Engineer: How does an antibody grip a surface where acidic side chains sit among arginines and exposed hydrophobic groups? That is the problem on these strands and loops of a TNase-like domain-containing protein from a candidate division Zixibacteria bacterium.

The target: MEKTFENVALVLDAQTFVADTDYGVIRLDKVMRPEHYNLDDGKLKRKLCKLIEGRKVEVNTIDTDRIGRRIAHVTVDGMSVNEIMRREIIRLYGCDNQKVIDN

The starting Fv: VH: DVKLQESGGGLVQPGGSLKLSCAASGFTISDYNMSWVRQTPEKRLEWVAYISYLRGNAYYPDTVKGRFTISRDNAKNTLYLQMNSLKEDTAMYYCARGPYESGRSGVMEVWGAGTTVTVSS VL: DIQMTQSPSSLSASLGGKVTITCKASQDIHKLLAWYQHKPGKGPRLLIHYSNKLQPGIPSRFSGSGSGRDYSFSISNLEPEDIATYYCLQYYDDLTFGGGTKLEIK

Here is the predicted structure of the unmutated complex.
């Protein structure tokens, strides 16, 4: 794993942002892709914006994906951004999962 | 000078195999994301394989998954593409270097001149 | 899958002139778009990344612009060495190249 400190230039979606160093793209590890569920993507994006946009974050890169985006654990002010976003997604989808008819 | 040189292309029958090589000079191959991209006879460009600098994980589009294997030999500073069960794979194959570690993801900055693979009976 | 529609497929222009090539994505790609030059017998050459950021050593007569789904690439003061095929690449989600634009100088 490789640790860097990045200023966040732009949040793209609920799991993805651009660093301002060289406009590199960083993806949050273990955060579910919003398009698979088509639920409230704007709300999740706004949540991530409030957490990191315009801030310096600690980026702990663990791999790259199939198009070379860094996959990372990201912290701000000692808080795991990944965990916060996972909890928000679980909160939204956990309520929706109760619509699955029991057998 | 930073250079990539592909080799190993040629004529192959359907169902056959080929192994392409890409010799790198002027940089250490394991410091970079590396890719194989092909240009079809219709002049379309398609990504076909990627290997990450950090963990050496390999990725493929569905069109070649299970048939193609990307690998590298760090001692020889060489990237490989093993191609099996060849079918609609006729193309010019390029190796390409991605950004250094935390660079511009998805952007291929250095390319070789390519090697031709022709699949025909 | 993000589809990239590049136009025109070919064009001819005079030396010293200006040309513009467009790429349209099937969805917002947030400026994560690159432009490549491809000449016979050589590998593609990266010209522009992040919609409008020139690579080091690329002349300023090459330019890019756009956001959202709609992107443009221009070459001003055309020179004979600009004869090539040009491709856009979106790298927001997977990698999708445009179909290419063959540029000829008349």
């Amino acid at each position: 794993m490789e640790k860097t400190f990045e200023n966040v230039a732009l949040v793209l979606d609920a799991q993805t942002f651009v660093a301002d160093t060289d406009y590199g793209v960083i993806r949050l590890d273990k955060v579910m892709r919003p398009e698979h569920y088509n639920l409230d993507d704007g709300k999740l994006k706004r949540k991530l914006c409030k957490l990191i946009e315009g801030r310096k974050v600690e980026v702990n890169t663990i791999d790259t994906d199939r198009i070379g985006r860094r996959i990372a654990h990201v912290t701000v002010d000692g808080m795991s951004v990944n965990e916060i976003m996972r909890r928000e997604i679980i909160r939204l989808y956990g309520c929706d999962n109760q619509k699955v008819i029991d057998n | 000078d930073v250079k990539l040189q592909e080799s190993g292309g040629g004529l192959v029958q359907p169902g056959g195999s080929l192994k392409l090589s890409c010799a790198a000079s002027g940089f250490t191959i394991s410091d970079y994301n590396m890719s194989w991209v092909r240009q079809t006879p219709e002049k379309r460009l398609e990504w076909v394989a990627y290997i990450s600098y950090l963990r050496g994980n390999a990725y493929y589009p569905d069109t070649v998954k299970g048939r193609f294997t990307i690998s590298r030999d760090n001692a020889k500073n060489t990237l490989y593409l093993q191609m099996n069960s060849l079918k609609e794979d006729t193309a010019m194959y390029y190796c390409a270097r991605g950004p250094y570690e935390s660079g511009r993801s998805g952007v291929m900055e250095v390319w070789g001149a390519g090697t031709t693979v022709t699949v025909s009976s | 899958d993000i589809q990239m529609t590049q136009s025109p497929s070919s064009l001819s222009a005079s030396l010293g002139g200006k040309v513009t090539i467009t790429c349209k994505a099937s969805q917002d790609i947030h400026k994560l778009l690159a432009w490549y030059q491809h000449k016979p017998g050589k590998g593609p050459r990266l010209l522009i990344h992040y919609s409008n950021k020139l690579q080091p050593g690329i002349p300023s007569r090459f330019s890019g612009s756009g956001s959202g789904r709609d992107y443009s690439f221009s070459i001003s003061n055309l020179e004979p060495e600009d004869i090539a095929t040009y491709y856009c690449l979106q790298y927001y989600d997977d990698l999708t190249f445009g179909g290419g634009t063959k540029l000829e100088i008349k």

Analyst: All the structures and binding effects here are computed, with no experimental measurement behind them. Numbering is sequential along each chain. Binder residues are marked heavy or light, and the others are the target's.

Engineer: Light D94, in CDR-L3, forms a salt bridge with target R66. What does light D94Y do?

Analyst: It brings a large predicted loss. The model cannot place this variant reliably, but trading a charge partner for a bulky ring is a plausible cause.

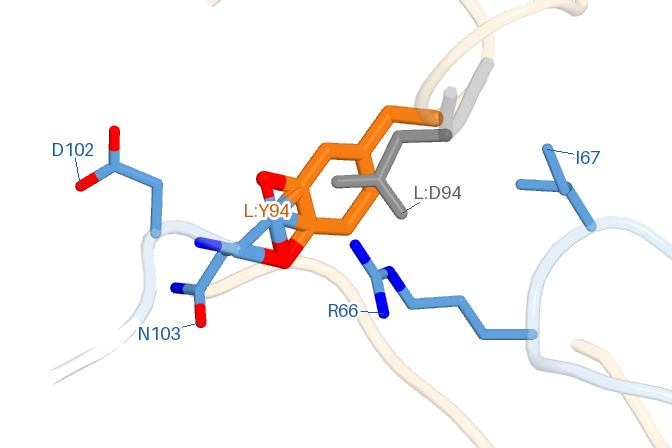
Light D94Y is shown with the old side chain gray, the new one orange, and target R66 and I67 blue. These views use one predicted model apiece and draw its polar contacts as dashes; some don't hold up in repeat predictions, and the text doesn't count them.

Engineer: Heavy N33 grazes target G68, while heavy Y50 hydrogen-bonds to T64 and rests against R66 and G68. What about heavy N33Q with heavy Y50L?

Analyst: Predicted binding hardly moves. The leucine meets I67, and the glutamine brushes I67 and G68. New salt bridges from heavy R55 to D63 and light D93 to R66 may offset the lost hydrogen bonding.

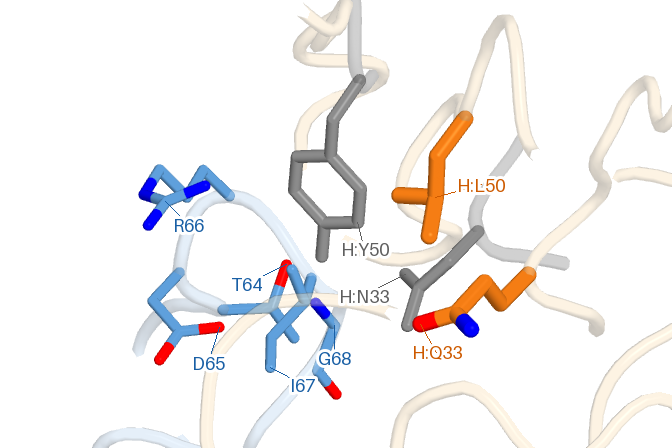
Heavy Y50L and heavy N33Q appear beside target T64, R66, I67 and G68.

Engineer: Heavy S105 lies against target G68 and R69, and light Y50 against Y23. How does heavy S105D with light Y50F fare?

Analyst: It is about as likely to bind, by the model, so the start remains the incumbent. The aspartate makes only glancing contacts. The phenylalanine covers V18 and Y23, suggesting that the ring can serve there without its hydroxyl.

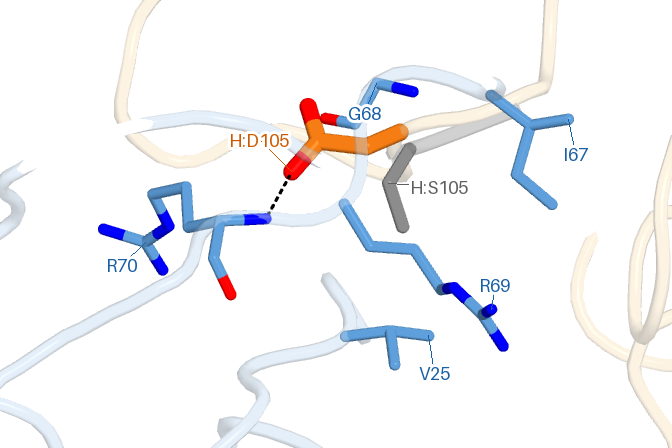
Heavy S105D is drawn with target V25, I67, G68 and R69.

Engineer: Heavy S102, in CDR-H3, just reaches target D22 and R70. And heavy S102E?

Analyst: That is expected to hurt. No dependable structure explains why, though an added acid might be repelled by nearby target E2.

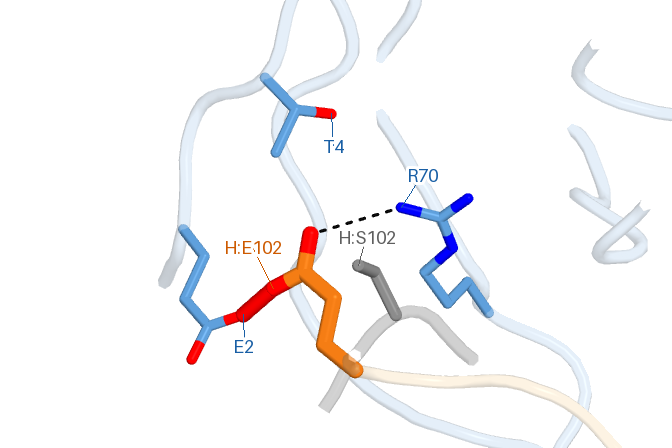
Heavy S102E appears near target E2, T4 and R70.

Engineer: Next door, heavy E101 sits close to the like charge of target E2. What happens with heavy E101R?

Analyst: The variant is predicted to bind more tightly and becomes the incumbent. The arginine forms a salt bridge with E2, and heavy S52 gains a hydrogen bond to T64. Turning repulsion into attraction is the likely reason.

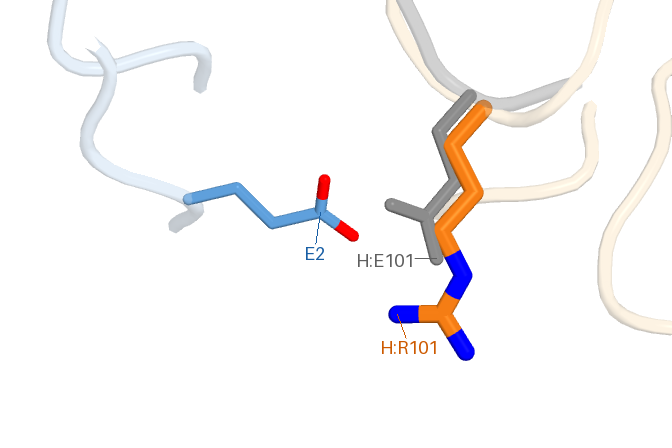
Heavy E101R is shown with target E2.

Engineer: Heavy S102 now leans on target R70 and hydrogen-bonds to it through the serine's backbone. What does heavy S102P do?

Analyst: The modelled interaction holds steady, and serine stays. Proline keeps the backbone bond and touches T4. A bond made by the main chain can presumably survive this side-chain swap.

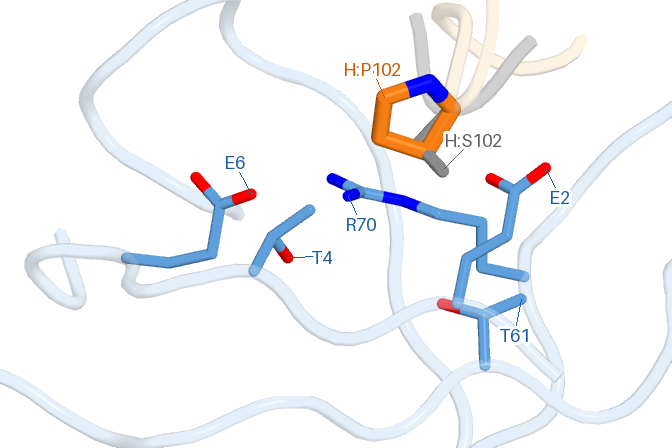
Heavy S102P sits among target E2, T4 and R70.

Engineer: And heavy R101H, replacing the arginine paired with target E2?

Analyst: There is no clear predicted difference, so arginine stays. Histidine contacts E2 and hydrogen-bonds to it. Perhaps removing the acid and offering a polar partner matters more than a full positive charge.

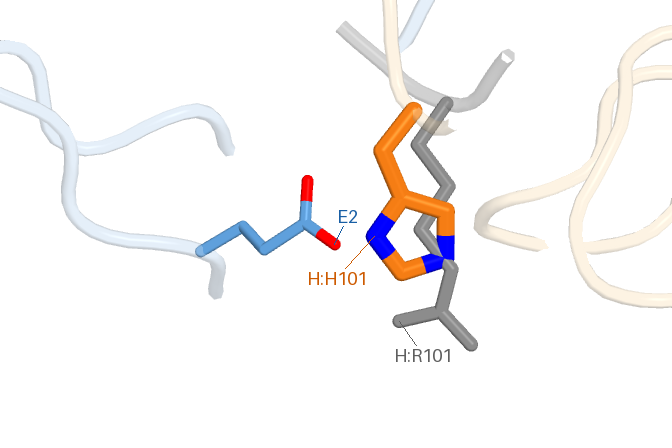
Heavy R101H is drawn beside target E2.

Engineer: Heavy L54, in CDR-H2, lies along target T61, I62 and D63. What comes of heavy L54K?

Analyst: A predicted gain, making this the incumbent. Lysine keeps contact with I62 and D63, hydrogen-bonds to the T61 backbone, and bonds to D63 through its own backbone. Neighbouring bonds rearrange, with heavy N33 engaging T64 and heavy S52 switching to D63. This acidic stretch of strand probably suits a long side chain with a positive tip.

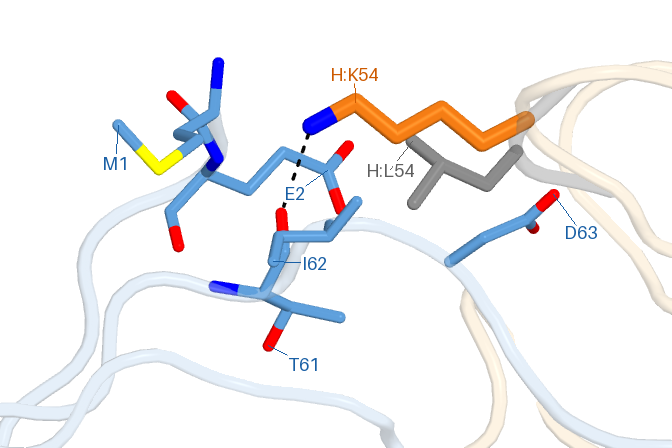
Heavy L54K appears with target T61, I62 and D63.

Engineer: In this incumbent, heavy R101 rests against target E2, and light D94 still pairs with R66. What about heavy R101K with light D94N?

Analyst: Expected binding is much the same, and neither is kept. Lysine makes a salt bridge with E2, and asparagine hydrogen-bonds to R66. A neutral polar partner may satisfy R66, although the changes could be offsetting each other.

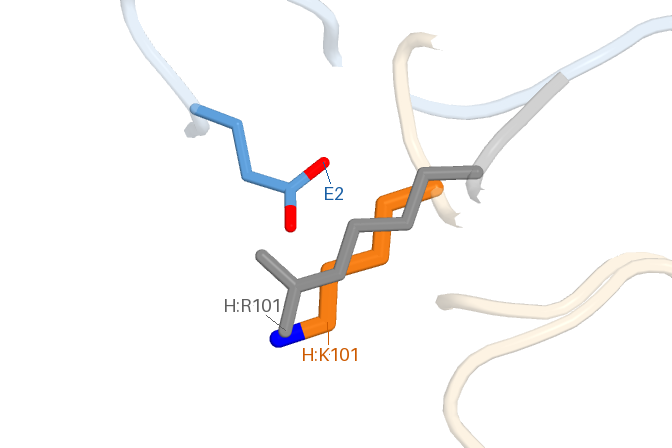
Heavy R101K is shown next to target E2.

Engineer: From those same contacts, suppose heavy R101K comes with light D94P.

Analyst: That variant is predicted to bind more weakly. Lysine touches E2 without a salt bridge, and proline only skims R66 and I67. Since both variants share the lysine, the difference points to proline, which offers R66 no polar side chain and may constrain the loop.

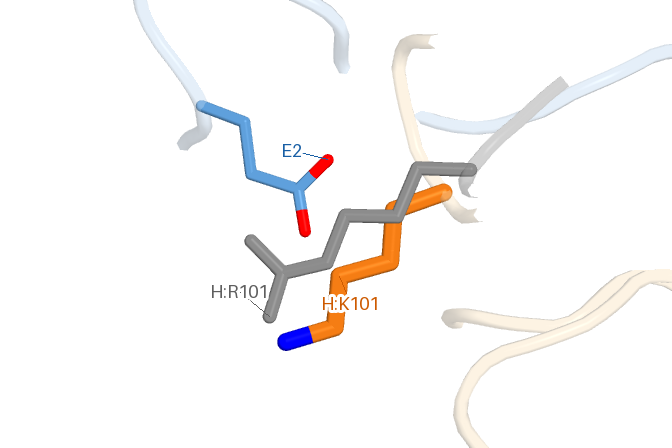
Target E2 is drawn alongside heavy R101K.

Engineer: Heavy N33 hydrogen-bonds to target T64, and light K53 to Y23, each also lying against its partner. How about heavy N33Q with light K53L?

Analyst: It is far less likely to bind, by the model, and yields no trustworthy structure. Both hydrogen bonds may be lost. Heavy N33Q appears in an earlier neutral pair, but the background differs, so neither change can be singled out.

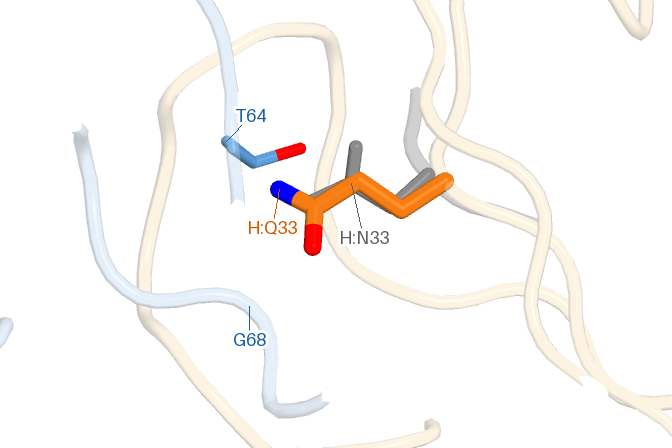
Heavy N33Q appears with target T64 and G68.

Engineer: Heavy Y50 hydrogen-bonds to target T64 and the D65 backbone, and contacts R66 and G68. What does heavy Y50F do?

Analyst: The modelled interaction gets weaker. The ring sits against D65, R66 and G68, but both bonds go with the hydroxyl. The neutral leucine variant also lacks that group, but has a second change and new salt bridges that may compensate.

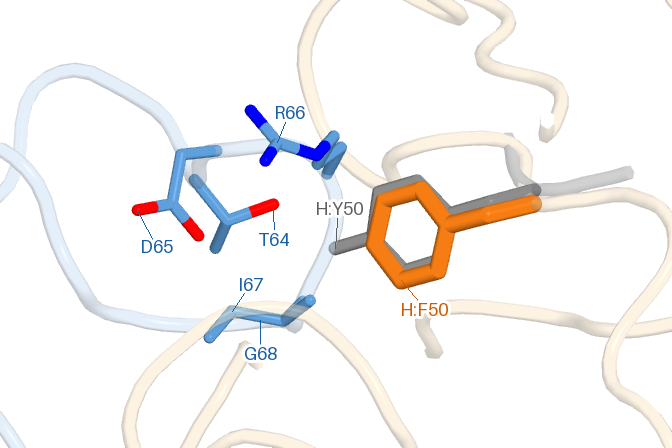
Heavy Y50F is shown against target T64, D65, R66 and G68.

Engineer: Heavy R104 only brushes target D22 and G24, as light D93 does R66 and I67. What of heavy R104Y with light D93T?

Analyst: The pair is expected to help, and both join the incumbent. Tyrosine settles against D22, threonine stays peripheral, and the backbone of light Y92 gains a hydrogen bond to R69. Closer packing or a better-seated CDR-L3 could be responsible, and the credit cannot be divided.

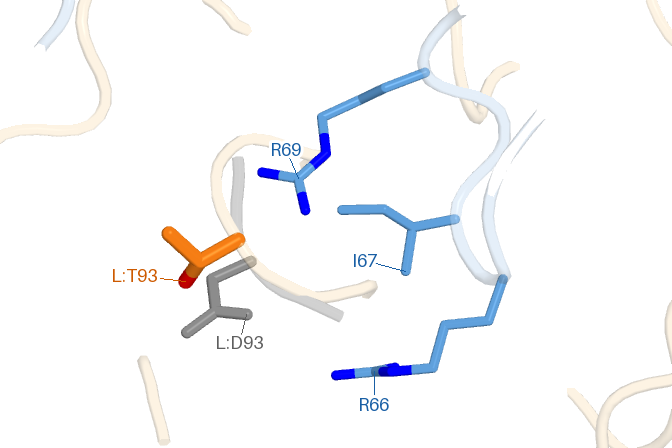
Light D93T is drawn with target R66, I67 and R69.

Engineer: Light Y50 covers target V18 and Y23, while light D94 now just grazes R66 and I67. And light Y50V with light D94T?

Analyst: The predicted loss is large, with no reliable pose to inspect. Valine may be too short to cover that hydrophobic patch, but the threonine could also contribute.

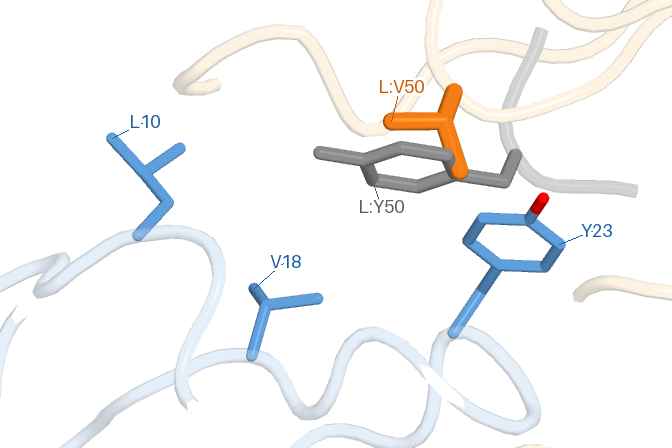
Light Y50V appears near target L10, V18 and Y23.

Engineer: Heavy S105 now hydrogen-bonds to the backbone of target V25. What follows from heavy S105F?

Analyst: Weaker binding is predicted. The ring contacts I67 and G68, but the serine's bond disappears, as do the backbone bonds from heavy G106 to I67 and light Y92 to R69. Its bulk probably pushes the loops out of position.

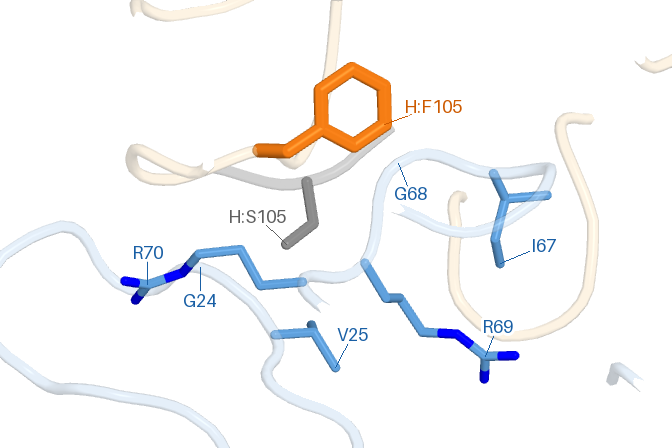
Heavy S105F sits among target V25, I67, G68 and R69.

Engineer: Heavy Y53 touches target E2 and T64 and hydrogen-bonds to E2. How does heavy Y53F compare?

Analyst: It is expected to hurt. The ring keeps T64 but loses E2, and heavy K54 and heavy R55 lose their backbone bonds to D63. The hydroxyl may help anchor the whole CDR-H2 loop.

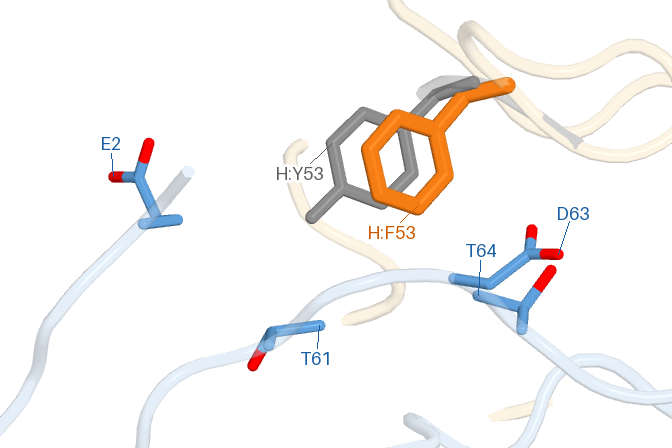
Heavy Y53F is shown with target E2, D63 and T64.

Engineer: Heavy Y104 rests on target D22, and light H49, in the framework, hydrogen-bonds to the D22 backbone. What about heavy Y104N with light H49K?

Analyst: The modelled interaction gets much weaker. Lysine keeps the bond to D22, while asparagine contacts R70 and bonds to D22 through its own backbone. However, heavy G106 loses its main-chain bond with I67. That and the missing ring may explain the result, though neither change is isolated.

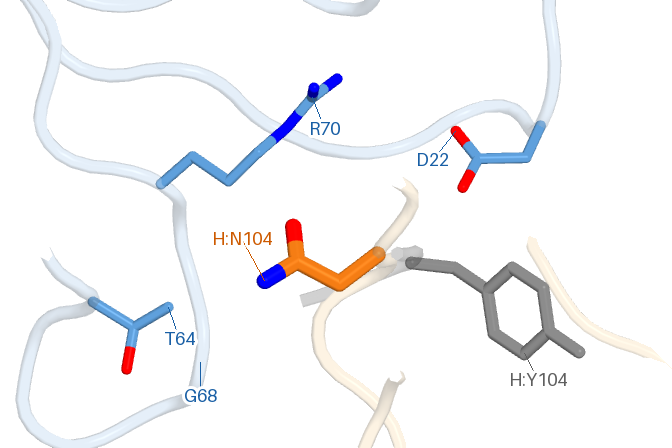
Heavy Y104N appears near target D22 and R70, with the old binder laid onto the new pose.

Engineer: Which design comes out best overall?

Analyst: The one carrying heavy E101R, heavy L54K, heavy R104Y and light D93T. It is predicted to bind far more tightly than the start, with a confidently modelled interface.

Its sequence: VH: DVKLQESGGGLVQPGGSLKLSCAASGFTISDYNMSWVRQTPEKRLEWVAYISYKRGNAYYPDTVKGRFTISRDNAKNTLYLQMNSLKEDTAMYYCARGPYRSGYSGVMEVWGAGTTVTVSS VL: DIQMTQSPSSLSASLGGKVTITCKASQDIHKLLAWYQHKPGKGPRLLIHYSNKLQPGIPSRFSGSGSGRDYSFSISNLEPEDIATYYCLQYYTDLTFGGGTKLEIK

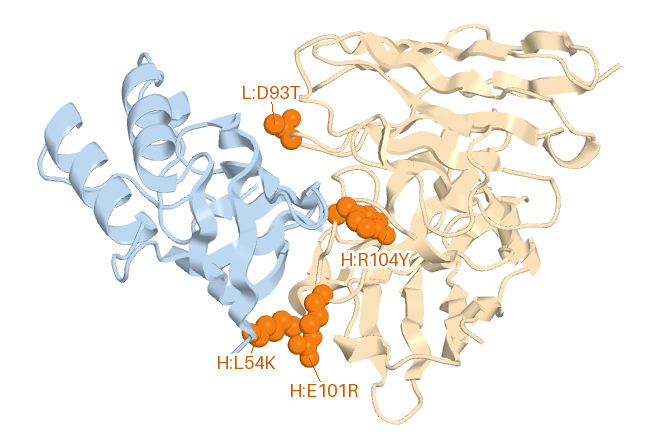
The whole complex shows the target in pale blue, the binder in pale orange, and the side chains changed from the start as orange spheres.

Engineer: So what does this target want from a binder?

Analyst: The predictions favor hydrogen-bond donors and positive charge facing target E2 and the strand from T61 to T64. That means lysine at heavy 54, tyrosines at heavy 50 and 53, and arginine at heavy 101, where histidine does about as well. They also favor a small residue at heavy 105, preserving the backbone bond between heavy G106 and target I67.

Paired changes suggest, less firmly, rings at heavy 104 against D22 and at light 50 against V18 and Y23, along with keeping heavy N33 and light K53. Near target R66, light 94 appears to suit aspartate or asparagine. The predictions argue against acids at heavy 101 or 102, a bulky ring at heavy 105, tyrosine or proline at light 94, and phenylalanine in place of heavy Y50 or heavy Y53.